# Designing a nanobody against an acyl carrier protein

The target is an acyl carrier protein from Sphingomonadaceae.

Target sequence: MTPADRTRRILREHLGVDAEQLTDDAHLADDLGADSLDPVELALAVEDEFSITVTDDETAACTTVGDWIKLVEGRVG

Starting nanobody, numbered sequentially rather than by an antibody scheme: QVKLQESGGGLVQPGESLTLSCAVSVRLSIINDLGWYRQAPGKQREMVASISYDGDTNYLDSVKGRFTVSRDNTKNTVKLQMNSLKPEDTAIYYCNAEKRRRTGPRDYWGQGTQVTVSS

Predicted complex (target, then binder):
Amino acid sequence: MTPADRTRRILREHLGVDAEQLTDDAHLADDLGADSLDPVELALAVEDEFSITVTDDETAACTTVGDWIKLVEGRVG
Amino acid sequence: QVKLQESGGGLVQPGESLTLSCAVSVRLSIINDLGWYRQAPGKQREMVASISYDGDTNYLDSVKGRFTVSRDNTKNTVKLQMNSLKPEDTAIYYCNAEKRRRTGPRDYWGQGTQVTVSS
């Protein structure tokens, strides 16, 4: 699976949404119902999955599904 | 995040009806359970009515047959039809949404709307 596919899986499983809802433009808070705890929990899941480290500032900048994918792709390449 | 806003509260006489409405900021298809709770002065908050994403409903025993919860997925609203109102129904009514994550469920609440049934 590509890093993008693995990132979408993490988002889908964490937020309890269907794969069709995970378009790159989907806003985690407004479209997928994420709250302020979700970036923290998602950061931990992403760090574990990819053996990377992300900062609070980096995760706070991720508002869409596409933002999360770009963050991961930039760190695993 | 999920945001909820109630409307439709007011002052009524015993035996009258009210309809409460709750606007939900996200599609209802991503919410696991929606419902109404109430809190009267000096009492704990209690569940009044709930509706699951599958359409299953549950009611507080004292309101069964008088209250009906429903939802409109196209308008992202939840309604509580309250018939045959009694003074003991006087309370602040709160809309609630429960969204389940892998790490557990979290609840979201509106600010509440006052329902007062005169004695």

All structures and binding effects described here are computed predictions, not experimental findings.

## 1. R102Y

Q: Binder R102, in CDR3, makes a backbone-to-backbone hydrogen bond with target H14. Does R102Y damage the interface?

A: Yes, binding likely suffers badly. The mutant cannot be placed on the target with confidence, so its contacts are unknown. Tyrosine has the same backbone groups as arginine, which suggests that the trouble lies in the rigid ring or the lost positive charge. The starting design remains the template, meaning the best design so far, on which the next mutant is built.

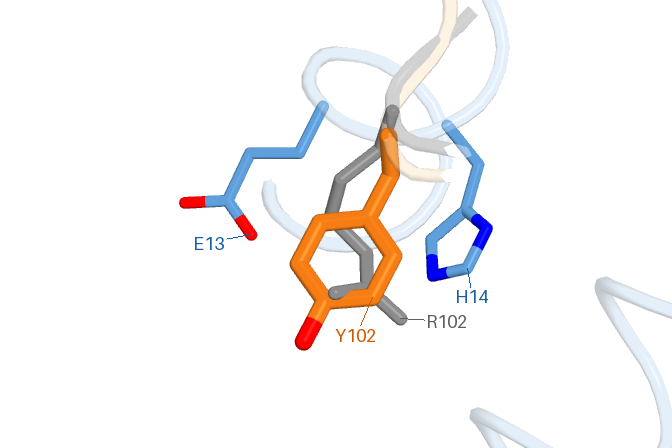
R102Y near target E13 and H14, with the old side chain in gray, the new one in orange and target residues in blue. In every panel, a dashed line is a polar contact in that particular model; a bond that most other predictions lack is treated as absent in the text.

## 2. R102K

Q: R102K puts lysine at the same binder position, where the backbone bonds to target H14. How does this mutant bind compared with the template?

A: It is predicted to bind much as the template does. K102 keeps the backbone hydrogen bond with H14, and lysine probably stands in for arginine because it too is long, flexible and positive. The template keeps R102.

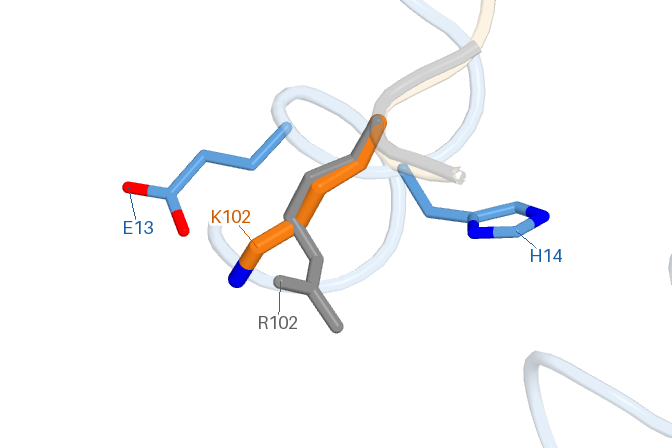
R102K beside target E13 and H14.

## 3. Y53R

Q: Binder Y53, in CDR2, has no lasting contact with the target. Will Y53R let the binder engage more strongly?

A: Yes, it is predicted to engage more strongly. R53 only grazes target G16, which hardly explains the gain. One possibility is that an extra positive charge is attracted to this acidic target even without a fixed partner. Y53R joins the template.

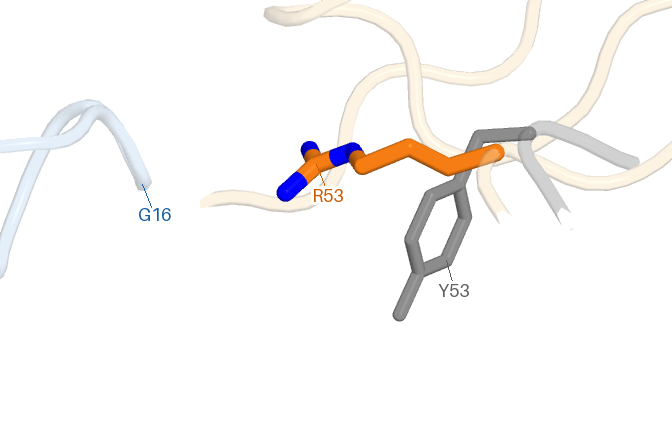
Y53R beside target G16.

## 4. I30V

Q: Binder I30, in CDR1, rests against the hydrophobic target residues V17 and L32. Does I30V harm the interface?

A: No, it likely benefits binding. V30 lies against the same residues, while binder Q1, in the framework, loses its backbone hydrogen bond with target A29. Valine keeps the branched, nonpolar character of isoleucine with one carbon fewer and may fit the patch more comfortably, though the contacts show no clear cause. The template now carries I30V+Y53R.

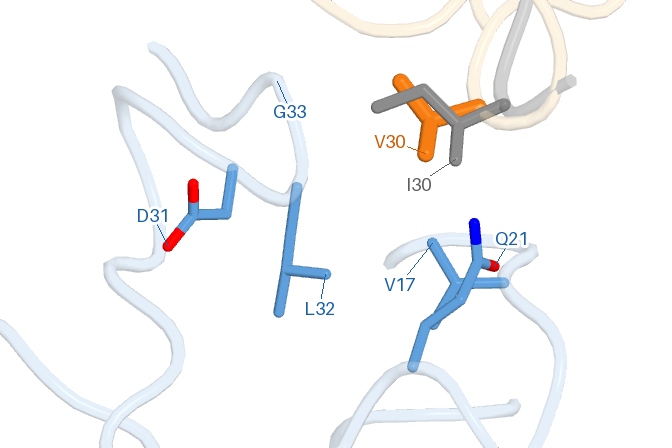
I30V among target V17, Q21, D31, L32 and G33.

## 5. R106K

Q: Binder R106, in CDR3, forms salt bridges with target D35, D38 and E41 and leans on target L37. How does the R106K mutant compare with the template?

A: It is predicted to bind far more weakly, and no reliable bound arrangement emerges. Positive charge alone seems insufficient here. Arginine's flat guanidinium group can donate hydrogen bonds to several carboxylates across a span that lysine's compact amino group probably cannot cover. R106 stays.

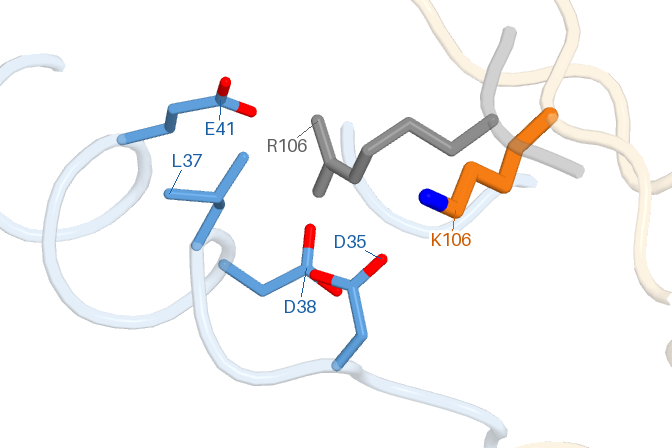
R106K facing target D35, L37, D38 and E41.

## 6. R106Q

Q: R106Q puts a neutral amide in place of the binder arginine that pairs with target D35, D38 and E41. Will it strengthen engagement?

A: No, the expected binding is much weaker, and the mutant's position on the target is uncertain. Glutamine can form hydrogen bonds, but it is shorter than arginine and uncharged, so it probably neither spans the acidic cluster nor offsets its charge. The template is unchanged.

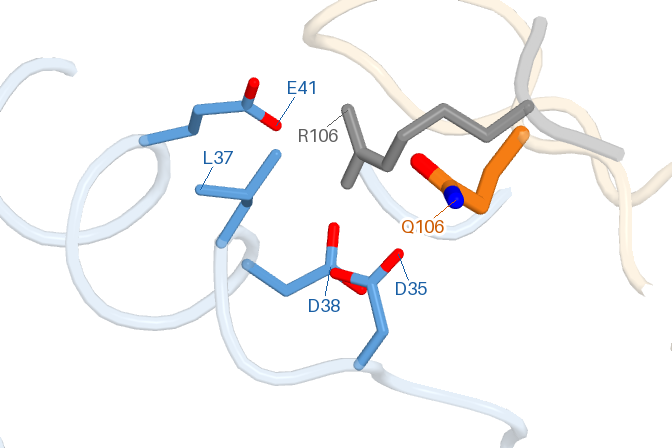
R106Q overlaid on the earlier design's pose, with target D35, L37, D38 and E41.

## 7. R102W

Q: In the template, binder R102 still shares a backbone hydrogen bond with target H14. Is R102W damaging to the interface?

A: Yes, binding likely suffers greatly, and the modelled complex is too uncertain to show new contacts. Tryptophan fares as tyrosine does, whereas lysine is tolerated. That pattern suggests a bulky, neutral ring is a poor substitute for a flexible, positive chain at this position. The change is dropped.

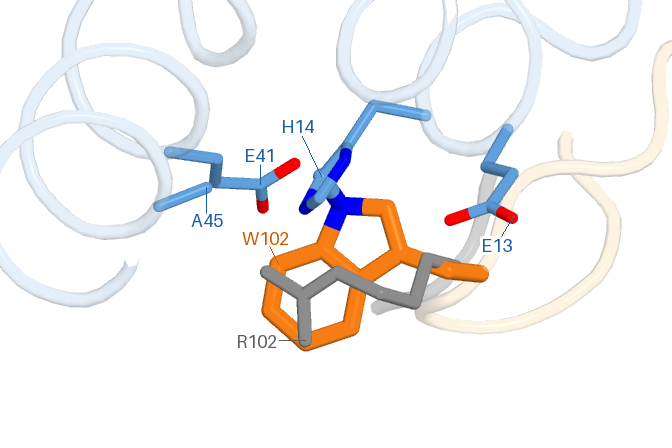
R102W with target E13, H14, E41 and A45.

## 8. R101Y

Q: Binder R101, in CDR3, lies against target H14, donates a hydrogen bond to the backbone of target G33, and forms salt bridges with target D35 and D38. How does R101Y bind relative to the template?

A: Its predicted binding is far weaker, with no trustworthy placement on the target. Tyrosine could in principle stack against a histidine, but it cannot form salt bridges with the aspartates. Losing those charge pairs is the likeliest cause. The template retains R101.

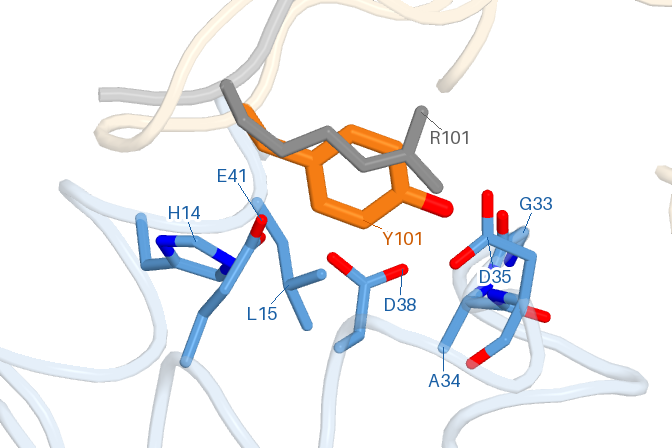
R101Y overlaid on the earlier design's pose, near target H14, G33, D35 and D38.

## 9. T103L

Q: Binder T103, in CDR3, sits against target E41 and hydrogen-bonds to it. Will T103L give the binder a firmer hold?

A: No, the computed hold is much weaker, and the mutant has no well-defined binding mode. Leucine has no hydroxyl to offer the glutamate. It probably also pushes a larger, nonpolar group against a charge that prefers polar neighbours. T103 is kept.

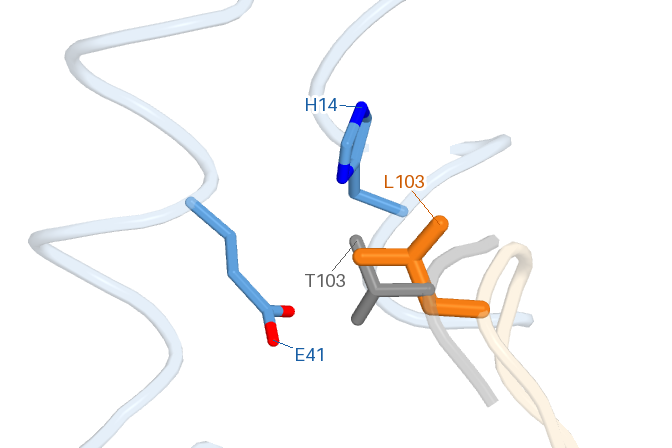
T103L near target H14 and E41.

## 10. R102K

Q: R102K is now made on the template carrying I30V+Y53R, where binder R102 bonds to target H14 backbone to backbone. Does it damage this interface?

A: No, binding likely improves. K102 keeps the bond with H14 and adds a salt bridge with target E13, a plausible source of the gain. The same change in the starting design makes no such bridge and is about neutral, so its value appears to depend on the rest of the binder. Whether I30V, Y53R or both make the difference is unresolved. The template becomes I30V+Y53R+R102K.

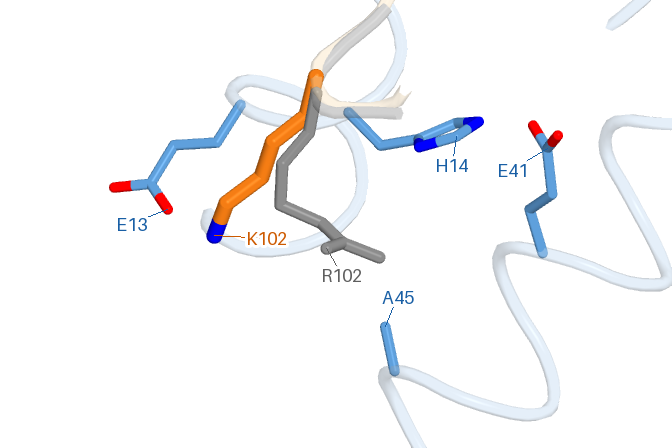
R102K with target E13, H14, E41 and A45.

## 11. D107N

Q: Binder D107 belongs to CDR3 but makes no persistent contact with the target. How does the D107N mutant bind compared with the template?

A: It is expected to bind about equally well, and N107 finds no regular partner either. Removing a negative charge might seem useful against an acidic target, but this side chain is probably too far from it to matter. The change is not carried forward.

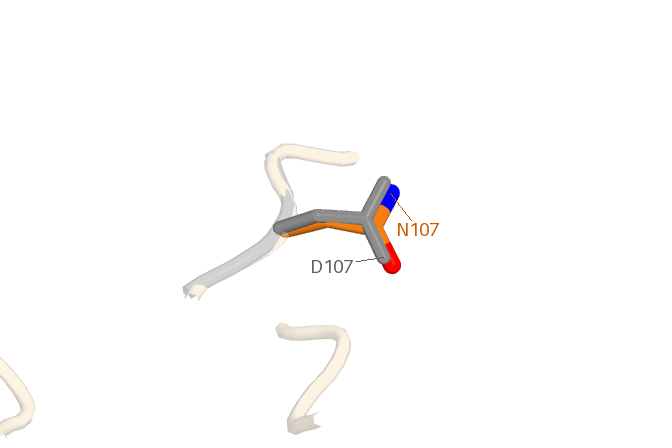
D107N, with no target residue close enough to be drawn.

## 12. N58I

Q: Binder N58, in CDR2, has no stable partner on the target. Will N58I make the binder engage more strongly?

A: No, predicted engagement is about as strong as before. I58 also stays clear of the target, and a hydrophobic side chain presumably adds little when it has no surface to bury against. The template keeps N58.

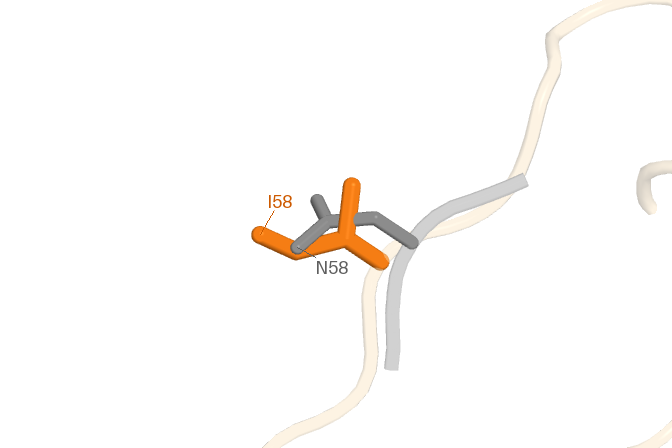
N58I, with no target residue within drawing range.

## 13. K102V

Q: Binder K102 forms a salt bridge with target E13 and a backbone hydrogen bond with target H14. Does K102V hurt the interface?

A: Yes, binding likely suffers severely. V102 rests against H14, but both the salt bridge and the hydrogen bond are gone. Binder R101 gains close contact with target D38, which does not compensate. Valine is uncharged, and its branching next to the backbone may disturb the loop. Together with tyrosine and tryptophan, it points to a need for a long, flexible, positive side chain. K102 stays.

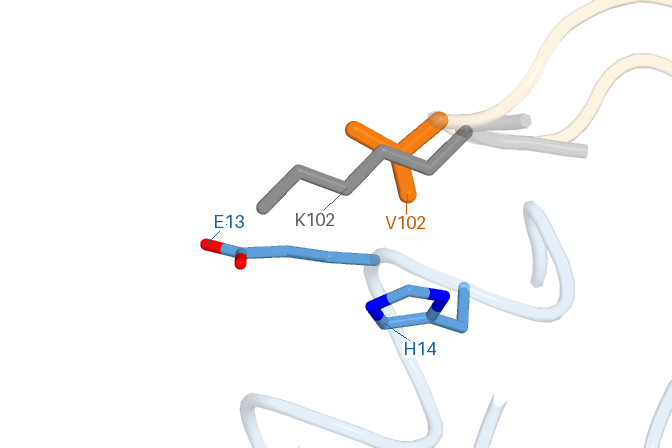
K102V beside target E13 and H14.

## 14. D56S

Q: Binder D56, in CDR2, does not consistently touch the target. How does binding of the D56S mutant compare with that of the template?

A: The two are predicted to bind about equally. S56 likewise makes no lasting contact. As with D107N, removing a negative charge away from the interface has little effect, which suggests that the position of a charge counts for more than the binder's net charge. The template stays as it is.

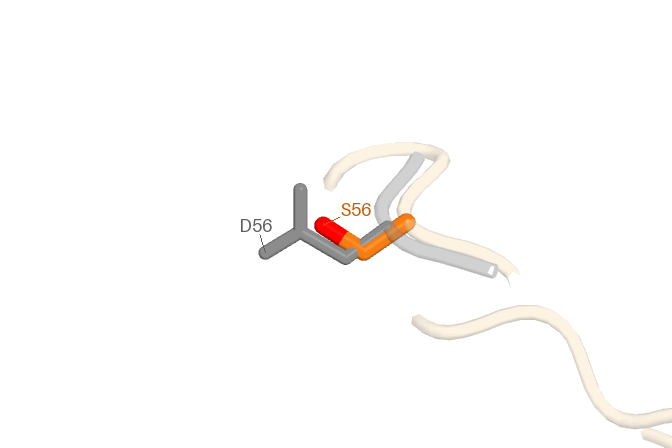
D56S, with no target residue near enough to appear.

## 15. S29T

Q: Binder S29, in CDR1, hydrogen-bonds to target Q21. Will S29T tighten the binder's grip?

A: No, the modelled grip is about the same. T29 still has a hydroxyl, but it only brushes Q21 and the hydrogen bond disappears. That bond therefore seems to contribute little, perhaps because water can satisfy both partners nearly as well. The template keeps S29.

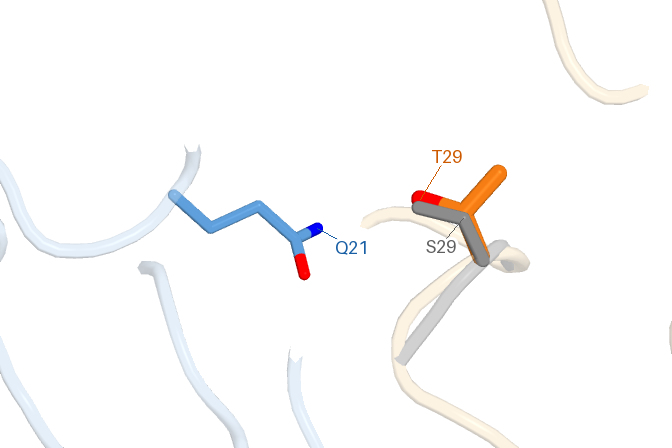
S29T beside target Q21.

## 16. K99I

Q: Binder K99, in CDR3, hydrogen-bonds to the backbone of target L15 and L32 and nestles against target L15 and G33. Does K99I damage the interface?

A: Yes, binding likely falls sharply, and no dependable complex is predicted. Lysine's amino group can reach backbone carbonyl oxygens and donate hydrogen bonds to them. Isoleucine is shorter and has no side-chain donor, so it probably gives up this anchor, however hydrophobic the nearby leucines are. K99 is retained.

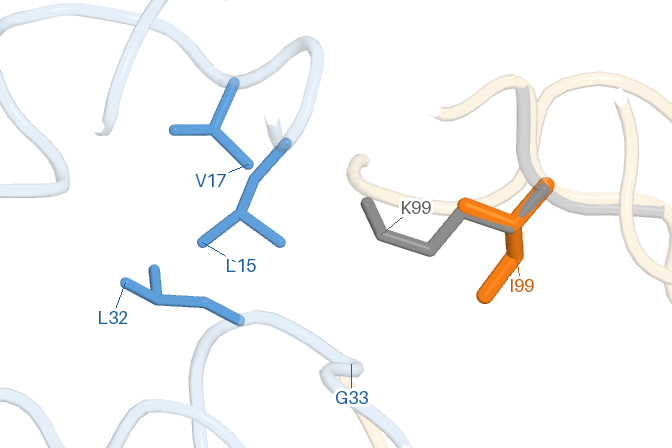
K99I overlaid on the earlier design's pose, with target L15, V17, L32 and G33.

## 17. T103M

Q: T103M replaces the binder threonine that touches and hydrogen-bonds to target E41. How does this mutant bind compared with the template?

A: It is predicted to bind far more weakly. M103 still lies against E41 but makes no hydrogen bond. Nearby, binder R101 loses its contact with target H14 and its bond to the target G33 backbone, and binder K102 loses its backbone bond with H14.

Some contacts are gained: a backbone hydrogen bond between binder Q1 and target A29, and salt bridges from binder R53 to target D18 and from binder R101 to target E41. They do not make up the loss. Taken with T103L, this suggests that a small hydroxyl-bearing residue both satisfies E41 and lets the neighbouring loop settle into place. T103 stays.

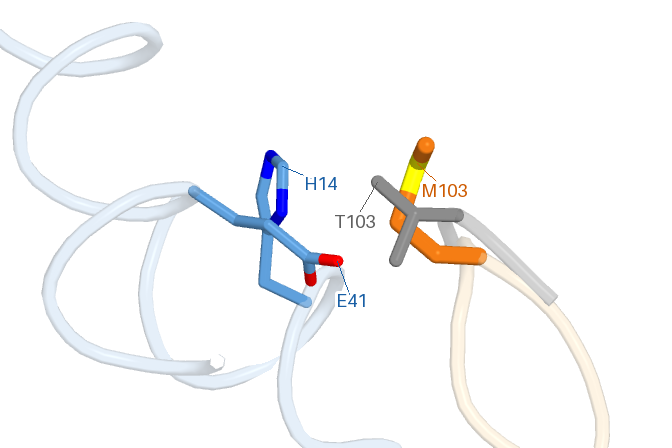
T103M near target H14 and E41.

## 18. R106W

Q: Binder R106 touches target L37 while pairing with target D35, D38 and E41. Will R106W let the binder engage more strongly?

A: No, it is predicted to engage far less strongly, and its bound position cannot be established. Tryptophan offers a broad surface for L37 but no charge for the acids. With lysine and glutamine also faring poorly, the site appears to need arginine's combination of charge, reach and hydrogen-bond geometry. The change is not adopted.

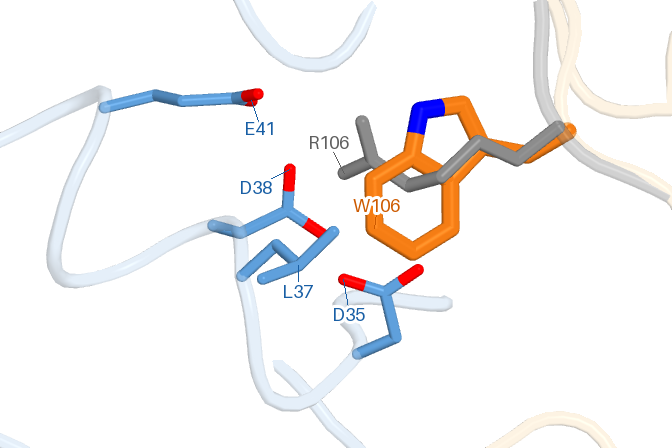
R106W overlaid on the earlier design's pose, with target D35, L37, D38 and E41.

## The final design

The best design is I30V+Y53R+R102K, which is predicted to bind far better than the starting nanobody and has a confidently modelled interface.

Final sequence: QVKLQESGGGLVQPGESLTLSCAVSVRLSVINDLGWYRQAPGKQREMVASISRDGDTNYLDSVKGRFTVSRDNTKNTVKLQMNSLKPEDTAIYYCNAEKRRKTGPRDYWGQGTQVTVSS

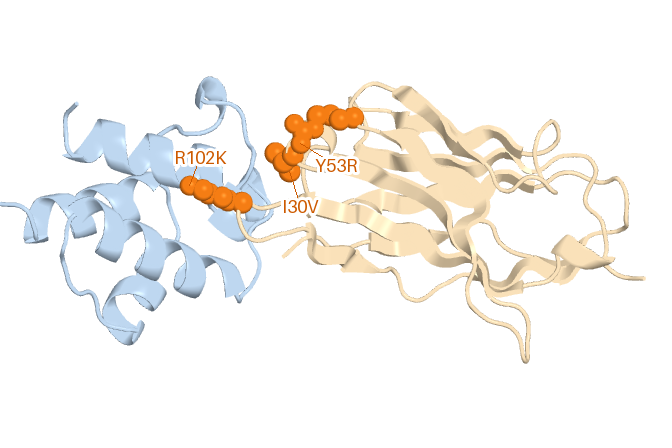
The whole final complex, with the target in pale blue, the binder in pale orange and the side chains changed by I30V+Y53R+R102K as orange spheres.

## What this target wants from a binder

The predictions favor a positively charged CDR3 matched closely to the target's acidic side chains and exposed backbone. On the binder, that means arginine at 106 for target D35, D38 and E41, arginine at 101 for target D35, D38 and the G33 backbone, and lysine at 99 for the backbone of target L15 and L32. Binder position 102 suits a long, flexible, positive residue, with lysine preferred when it can reach target E13. Position 103 suits a small, polar threonine facing target E41.

Around this core, the predictions favor valine over isoleucine at binder position 30, against target V17 and L32, and arginine over tyrosine at 53, although the contacts explain neither preference well. Binder Q1 and Y108 both touch target D35, but their importance is untested. The changes tried at binder positions 29, 56, 58 and 107 make little difference.

The predictions argue against aromatic or aliphatic replacements for the basic CDR3 residues at 99, 101, 102 and 106, and against larger nonpolar side chains at 103. At 106, even lysine is best avoided, since keeping the charge does not preserve the predicted binding.